Scientist: The target is a DUF5680 domain-containing protein from Enterobacterales.

Target sequence: MEEFLIKANRFLYRNPENVIIKSLTGGDMKVIEYNDGGYTYRNYFTEGRNIYGQVIISFKKFPIWVMQYQGGATNDRVDEITIRKMKVLSMKNQGLADEIYPIRGPRENKSSGFFYSNTLFGSIQKFQGQETIQFNDETYYNLILSGGMLV

Starting minibinder: GDYTIELELEALDTGPDKEPGDKVIIKVEFDPEKNIIYASVLDAKTGEQLAKRKVELAPGERTPDITLFPWDKNGNDLDVFAVINVRIEN

The predicted pose of the binder on its target:
Amino acid sequence: MEEFLIKANRFLYRNPENVIIKSLTGGDMKVIEYNDGGYTYRNYFTEGRNIYGQVIISFKKFPIWVMQYQGGATNDRVDEITIRKMKVLSMKNQGLADEIYPIRGPRENKSSGFFYSNTLFGSIQKFQGQETIQFNDETYYNLILSGGMLV
Amino acid sequence: GDYTIELELEALDTGPDKEPGDKVIIKVEFDPEKNIIYASVLDAKTGEQLAKRKVELAPGERTPDITLFPWDKNGNDLDVFAVINVRIEN
């Protein structure tokens, strides 16, 4: 399962041309999907200033792993473009996943004046933590996450 | 074909690495057989694709909100963003 998670993160978040964003009925949620060898990765999410999402990994249609996340802009002063840039930075960091950081990618990343960081406690079996993105030492984006194996 | 596409540009940021006055082209195409919208941002001078998204619509959905962001050839900076509202009419 861990190898599949890394592969899905790299496939979906390193190369946007690999991604088809599917709208669920009603338009309230989107899903990004990757399939390989009987495994399915699905990232379900809302859009907007504040977001909720969940990743479910299934094997032969049986759920085996989950990650949920929620957060977004830390205040009303963050403009729409800046929020979208920070979401993209978080997504690009997931694309840097490897055997050391399989879930959200490296702990720190600097891009275009933003400072991304994540702190995760636990392992792929069971974890919790957060992401933050800062500009001028102020946090403008915060995402709380948790998850683990279902079997 | 048998459809029209209406665009509304909600937001556009050409990034700090673009000079003042640099322009982009926003291109939107619809594949009615696959029910997929292809949206891209192109450099108006070179024709280089700066950003692309593929959106598969829900059944009956004809007004998607699409965020376009670039893929740097080397995985660098988030320089170009566009937010567009699309309406597809038969």

All structures and binding effects discussed here are predicted, not measured.

The first variant puts methionine in place of Lys54, on binder strand 4. The lysine touches target Glu17 and Ile20 and hydrogen-bonds to Glu17's backbone. What happens?

Colleague: It ranks better and becomes the running best. Met54 keeps the backbone pairing with target Ile21 and lies against Asn18, Val19 and Ile20. This largely hydrophobic patch probably suits an uncharged side chain.

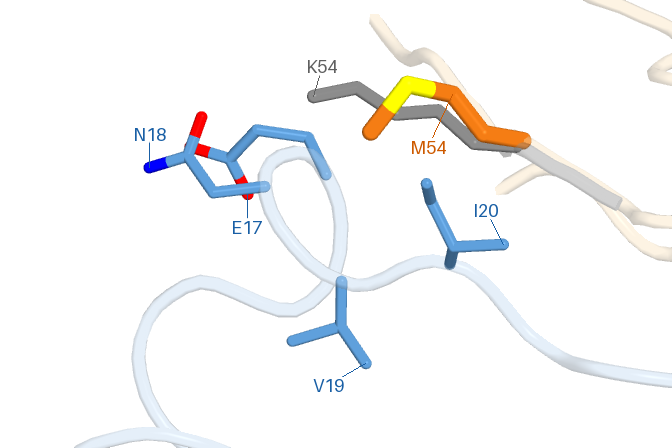
Methionine (orange) in place of binder Lys54 (gray), with target Glu17, Asn18, Val19 and Ile20 in blue. The close-ups each come from a single predicted structure, whose polar contacts are dashed; the description keeps to bonds found in a majority of the models.

Scientist: On strand 5, Phe69 rests against target Pro16, Val88 and Met91. What about tryptophan in its place?

Colleague: That is a predicted loss. Tryptophan keeps those partners and adds target Lys92, but binder Met54 loses target Asn18. The larger ring may shift the fit nearby.

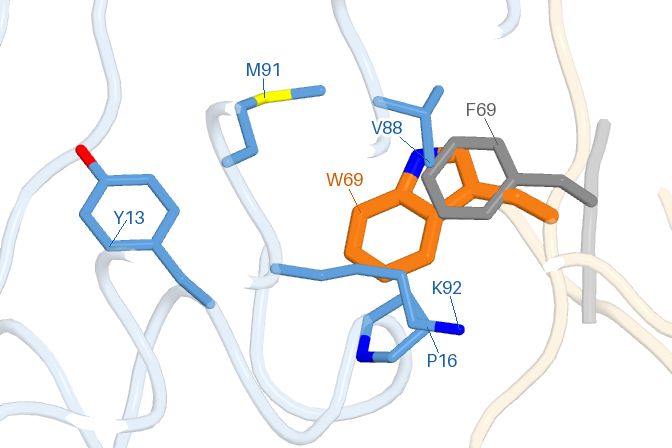
Tryptophan in place of binder Phe69, with target Pro16, Val88, Met91 and Lys92.

Scientist: Suppose that tryptophan comes with isoleucine in place of Leu57, a loop residue that grazes target Ser23?

Colleague: The pair ranks worse than the running best. Ile57 makes no lasting contact, and Trp69 now meets target Lys85 and Val88. Binder Glu56 loses its backbone pairing with target Ser23, suggesting a loosened strand edge.

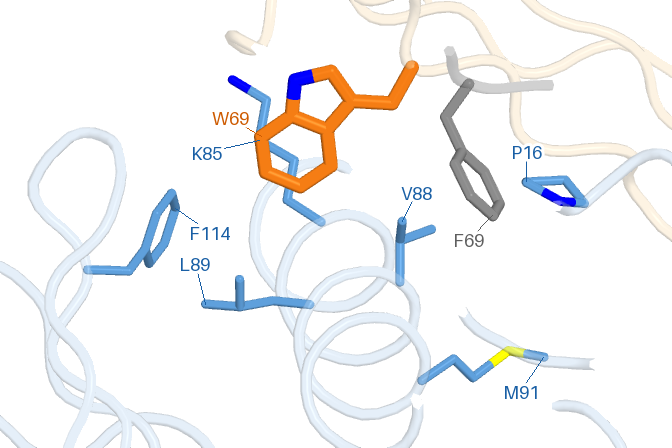
Tryptophan in place of binder Phe69, with target Pro16, Lys85, Val88 and Met91.

Scientist: Next is glutamate in place of Asp13 on strand 1, with glutamine in place of Glu56 on strand 4. Asp13 forms a salt bridge with target Lys85; Glu56 touches target Lys22 and pairs with the backbones of Ile21 and Ser23.

Colleague: This is expected to be a stronger binder, and both mutations carry forward. The bridge and pairing persist. Binder Arg53 and Trp71 gain hydrogen bonds to the backbones of target Pro16 and Lys92, respectively, and binder Asp72 forms a salt bridge with that lysine. The binder may settle more snugly, though neither mutation can be credited alone.

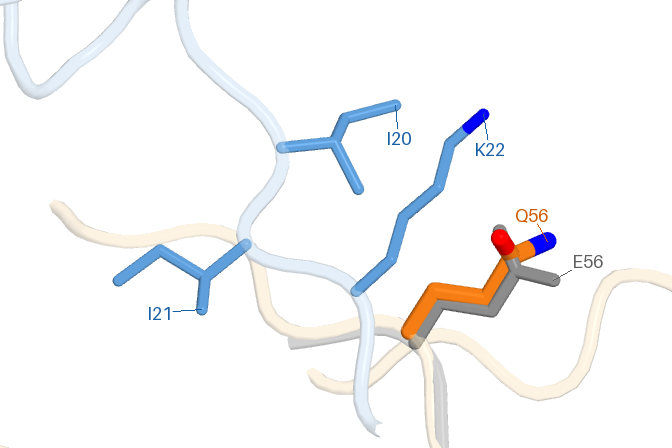
Glutamine in place of binder Glu56, with target Ile20, Ile21 and Lys22.

Scientist: What about tyrosine in place of Arg53 on strand 4, and lysine in place of Trp71 on strand 5? Besides those hydrogen bonds, Arg53 touches target Pro16 and Ile21, and Trp71 touches target Tyr13, Arg14, Lys92, Gly95 and Leu96.

Colleague: The predicted loss is large. No reliable bound arrangement emerges, so there are no new contacts to interpret. Replacing both residues may remove important anchors.

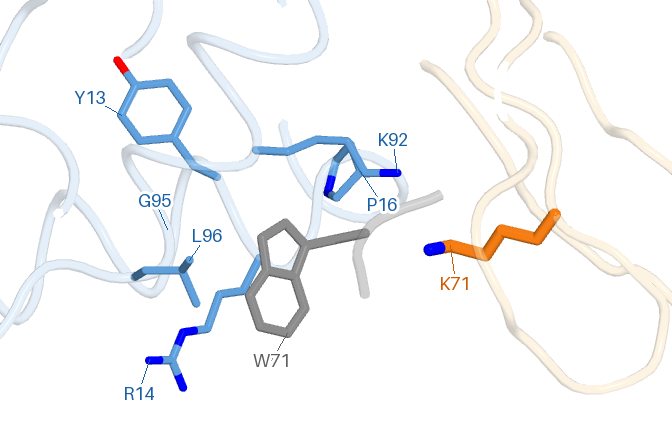
Lysine in place of binder Trp71, overlaid on the earlier design's pose, with target Tyr13, Arg14, Lys92 and Leu96.

Scientist: And asparagine in place of Asp77? That loop residue's backbone hydrogen-bonds to target Lys92.

Colleague: It ranks far worse. Asn77 only brushes target Lys92, Ser111 and Ser112, while binder Arg53 and Trp71 lose their hydrogen bonds to the target backbone. In this design, the loop change seems to spread across the interface.

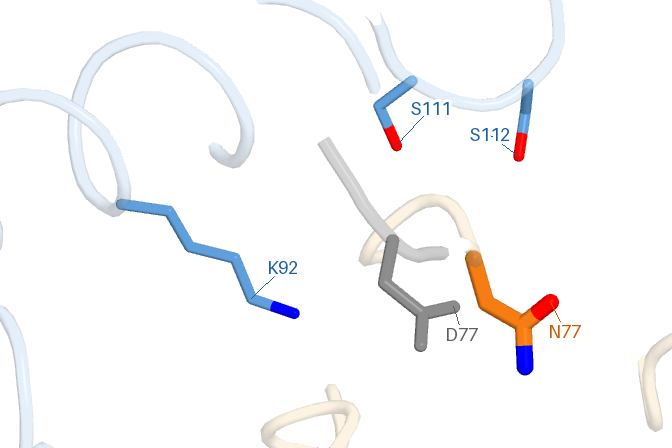
Asparagine in place of binder Asp77, with target Lys92, Ser111 and Ser112.

Scientist: Now take leucine in place of Arg53 and glycine in place of Asp77, whose hydrogen bonds go to target Pro16 and Lys92.

Colleague: A much weaker binder is expected. Leu53 retains only target Ile21, Gly77 has no stable partner, and binder Trp71 and Asp72 lose their polar links to target Lys92. Leucine's side chain cannot hydrogen-bond and glycine may slacken the loop; either could contribute.

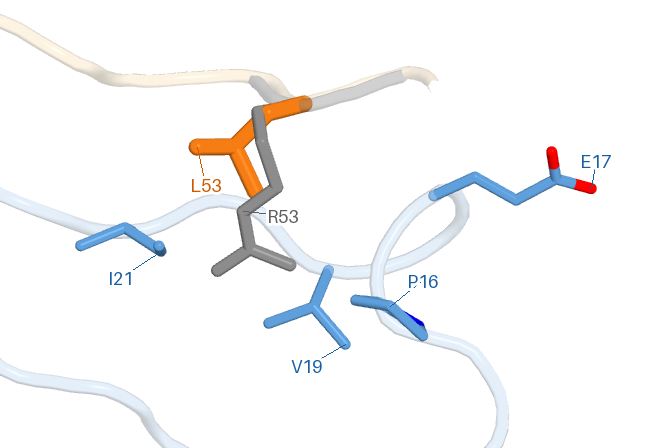
Leucine in place of binder Arg53, with target Pro16, Glu17, Val19 and Ile21.

Scientist: What if lysine returns in place of Met54, and glutamate in place of Gln56? The current side chains cover target Asn18, Val19, Ile20 and Lys22.

Colleague: That variant ranks far worse. Backbone pairing survives, but Lys54 lacks the contacts with target Asn18 and Val19, and binder Trp71 loses its bond to target Lys92. This fits the earlier preference for methionine, although position 56 may also matter.

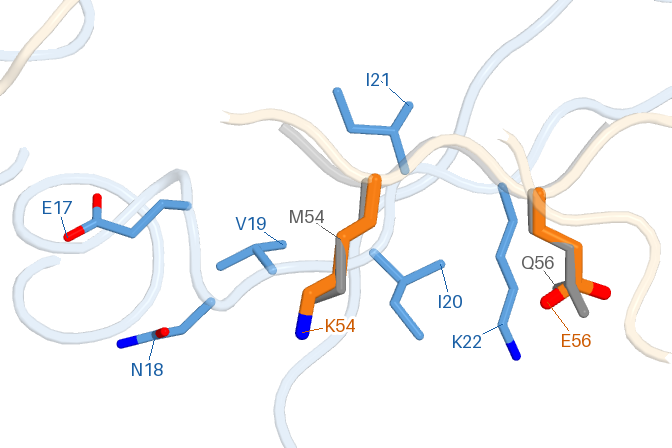
Lysine in place of binder Met54 and glutamate in place of Gln56, with target Glu17 through Lys22.

Scientist: Consider leucine in place of Glu10 on strand 1, and threonine in place of Asp65 on strand 5. Glu10 skims target Ile81 and Arg84, and Asp65 forms a salt bridge with that arginine.

Colleague: Together they give a predicted gain and become the running best. Leu10 sits against target Ile81 and Thr65 against target Arg84, while binder Asp77 gains a hydrogen bond to target Ser111. Nonpolar packing may outweigh the loss of salt bridges here and between binder Glu61 and target Lys30.

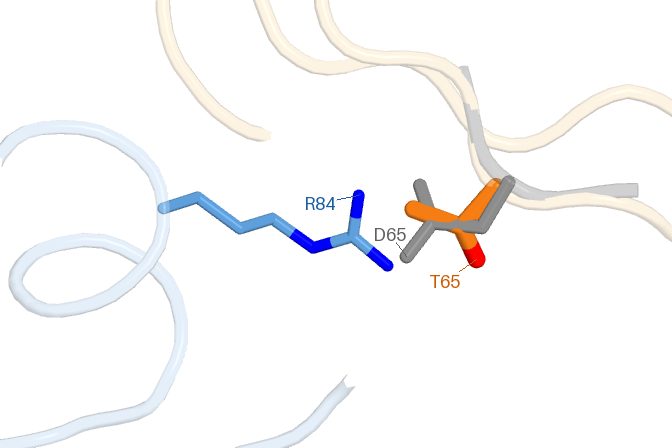
Threonine in place of binder Asp65, with target Arg84.

Scientist: How about valine in place of Glu6 on strand 1, plus asparagine in place of Asp77? Glu6 has no regular target partner; Asp77 now hydrogen-bonds to target Ser111 and Ser112.

Colleague: The ranking is about the same. Val6 stays out of the interface, and Asn77 trades the serines for a backbone hydrogen bond to target Lys92, which may compensate.

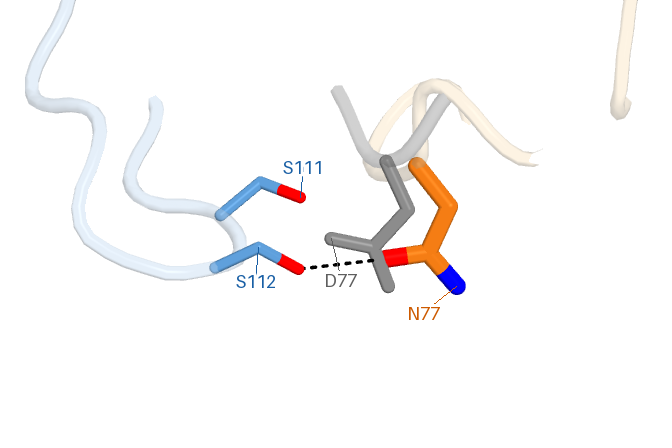
Asparagine in place of binder Asp77, with target Ser111 and Ser112.

Scientist: What of serine in place of Asp72, a loop residue now just grazing target Lys92, with proline in place of Val83, which meets target Ile81 and Arg84 from strand 6?

Colleague: They bring a large predicted loss, and the binder cannot be placed with confidence. Proline lacks a backbone amide hydrogen and could disrupt the strand, but its effect isn't separated from the serine's.

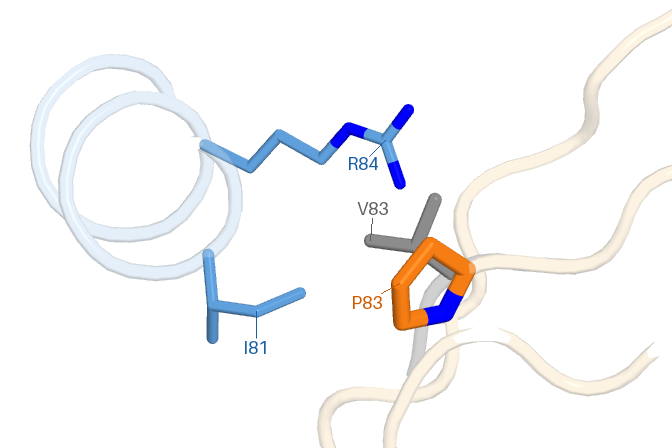
Proline in place of binder Val83, with target Ile81 and Arg84.

Scientist: Take tryptophan in place of Phe69 again, with aspartate in place of Asn76. Phe69 still touches target Pro16, Val88 and Met91; the loop backbone at Asn76 hydrogen-bonds to target Ser111.

Colleague: Predicted binding is essentially unchanged. Asp76 keeps that bond, and Trp69 adds target Tyr13 and Lys92. The extra contacts don't explain the level result.

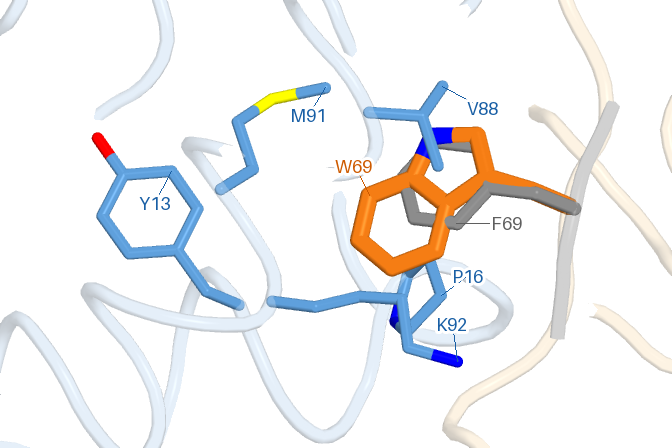
Tryptophan in place of binder Phe69, with target Tyr13, Pro16, Val88, Met91 and Lys92.

Scientist: And glutamine in place of Glu13, with tryptophan in place of Arg53? Those residues supply the salt bridge to target Lys85 and the hydrogen bond to target Pro16.

Colleague: This ranks far worse. Gln13 holds target Lys85 by a hydrogen bond alone. Trp53 lies against target Pro16, Val19 and Ile21 without arginine's bond. Added packing apparently cannot replace the lost polar interactions.

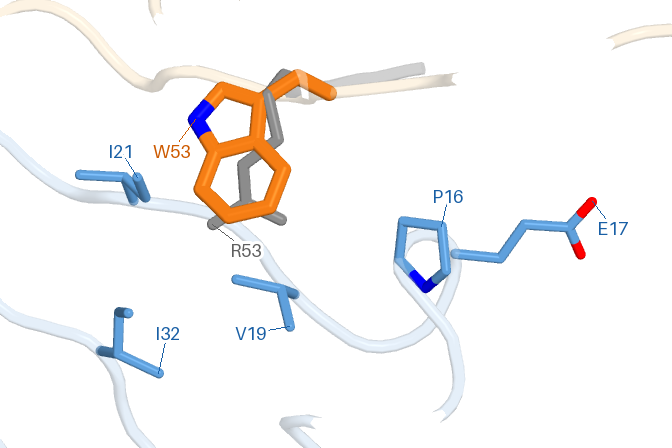
Tryptophan in place of binder Arg53, with target Pro16, Val19 and Ile21.

Scientist: What does asparagine in place of Asp77 do alone, now that the aspartate bonds to target Ser111 and Ser112?

Colleague: It ranks about level with the running best, which stays. Asn77's backbone bonds to target Lys92 instead. The same mutation was a large predicted loss earlier, so its effect seems to depend on the surrounding design.

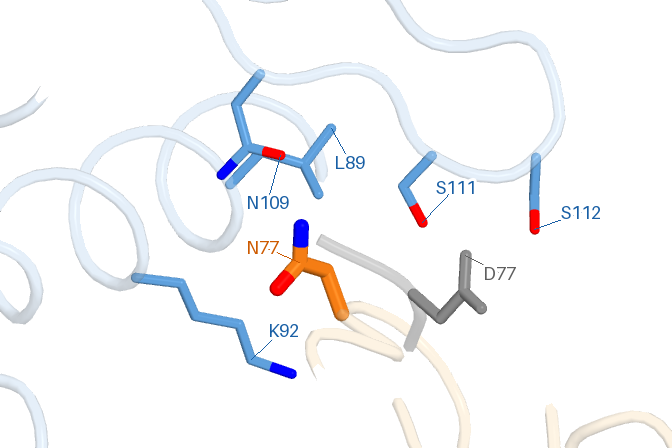
Asparagine in place of binder Asp77, with target Lys92, Ser111 and Ser112.

Scientist: Suppose that same mutation, beside the target serines, joins aspartate in place of Pro70, whose backbone on strand 5 hydrogen-bonds to target Lys92?

Colleague: The combination ranks better, and both are kept. Asp70 has no persistent target contact, and Asn77 only grazes target Ser112. Binder Trp71, however, leaves target Tyr13 and Arg14 for Val88, Leu89 and Ser111. Since Asn77 alone makes little difference, Asp70 appears to tip the balance in its presence, perhaps because removing proline frees the neighboring tryptophan.

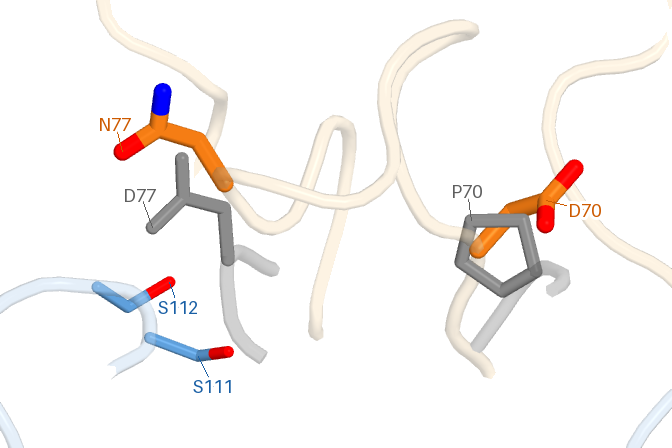
Aspartate in place of binder Pro70 and asparagine in place of Asp77, with target Ser111 and Ser112.

Scientist: Which design is best overall?

Colleague: That one, which ranks far better than the start. It carries Leu10, Glu13, Met54, Gln56, Thr65, Asp70 and Asn77.

Final sequence: GDYTIELELLALETGPDKEPGDKVIIKVEFDPEKNIIYASVLDAKTGEQLAKRMVQLAPGERTPTITLFDWDKNGNNLDVFAVINVRIEN

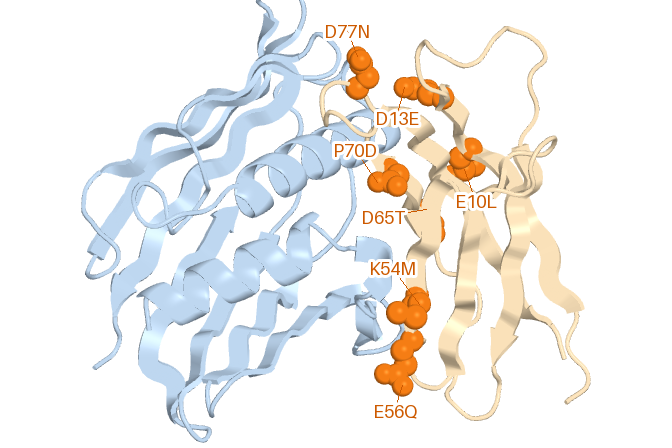
The final complex, with the target pale blue, the binder pale orange and side chains that differ from the start as orange spheres.

Scientist: So what does this target want from a binder?

Colleague: The predictions favor a strand whose positions 54 and 56 pair with the backbone of target Ile21 and Ser23. Methionine at binder position 54 suits the patch around target Ile20, and arginine at 53 supplies a hydrogen bond to target Pro16.

Along the target helix from Ile81 to Lys92, they favor mostly hydrophobic cover: binder Leu10 and Val83 on target Ile81, and the aromatic rings of binder Phe69, Trp71 and Phe81 around target Val88. An acidic residue at binder position 13 meets target Lys85, while threonines at 65 and 67 serve target Arg84.

They argue against lysine at binder position 54 and show no benefit from tryptophan at 69. Replacing Arg53 or Trp71, or putting proline at 83, looks risky, though that evidence comes only from paired mutations. Binder position 77 is best judged afresh whenever the rest of the interface changes.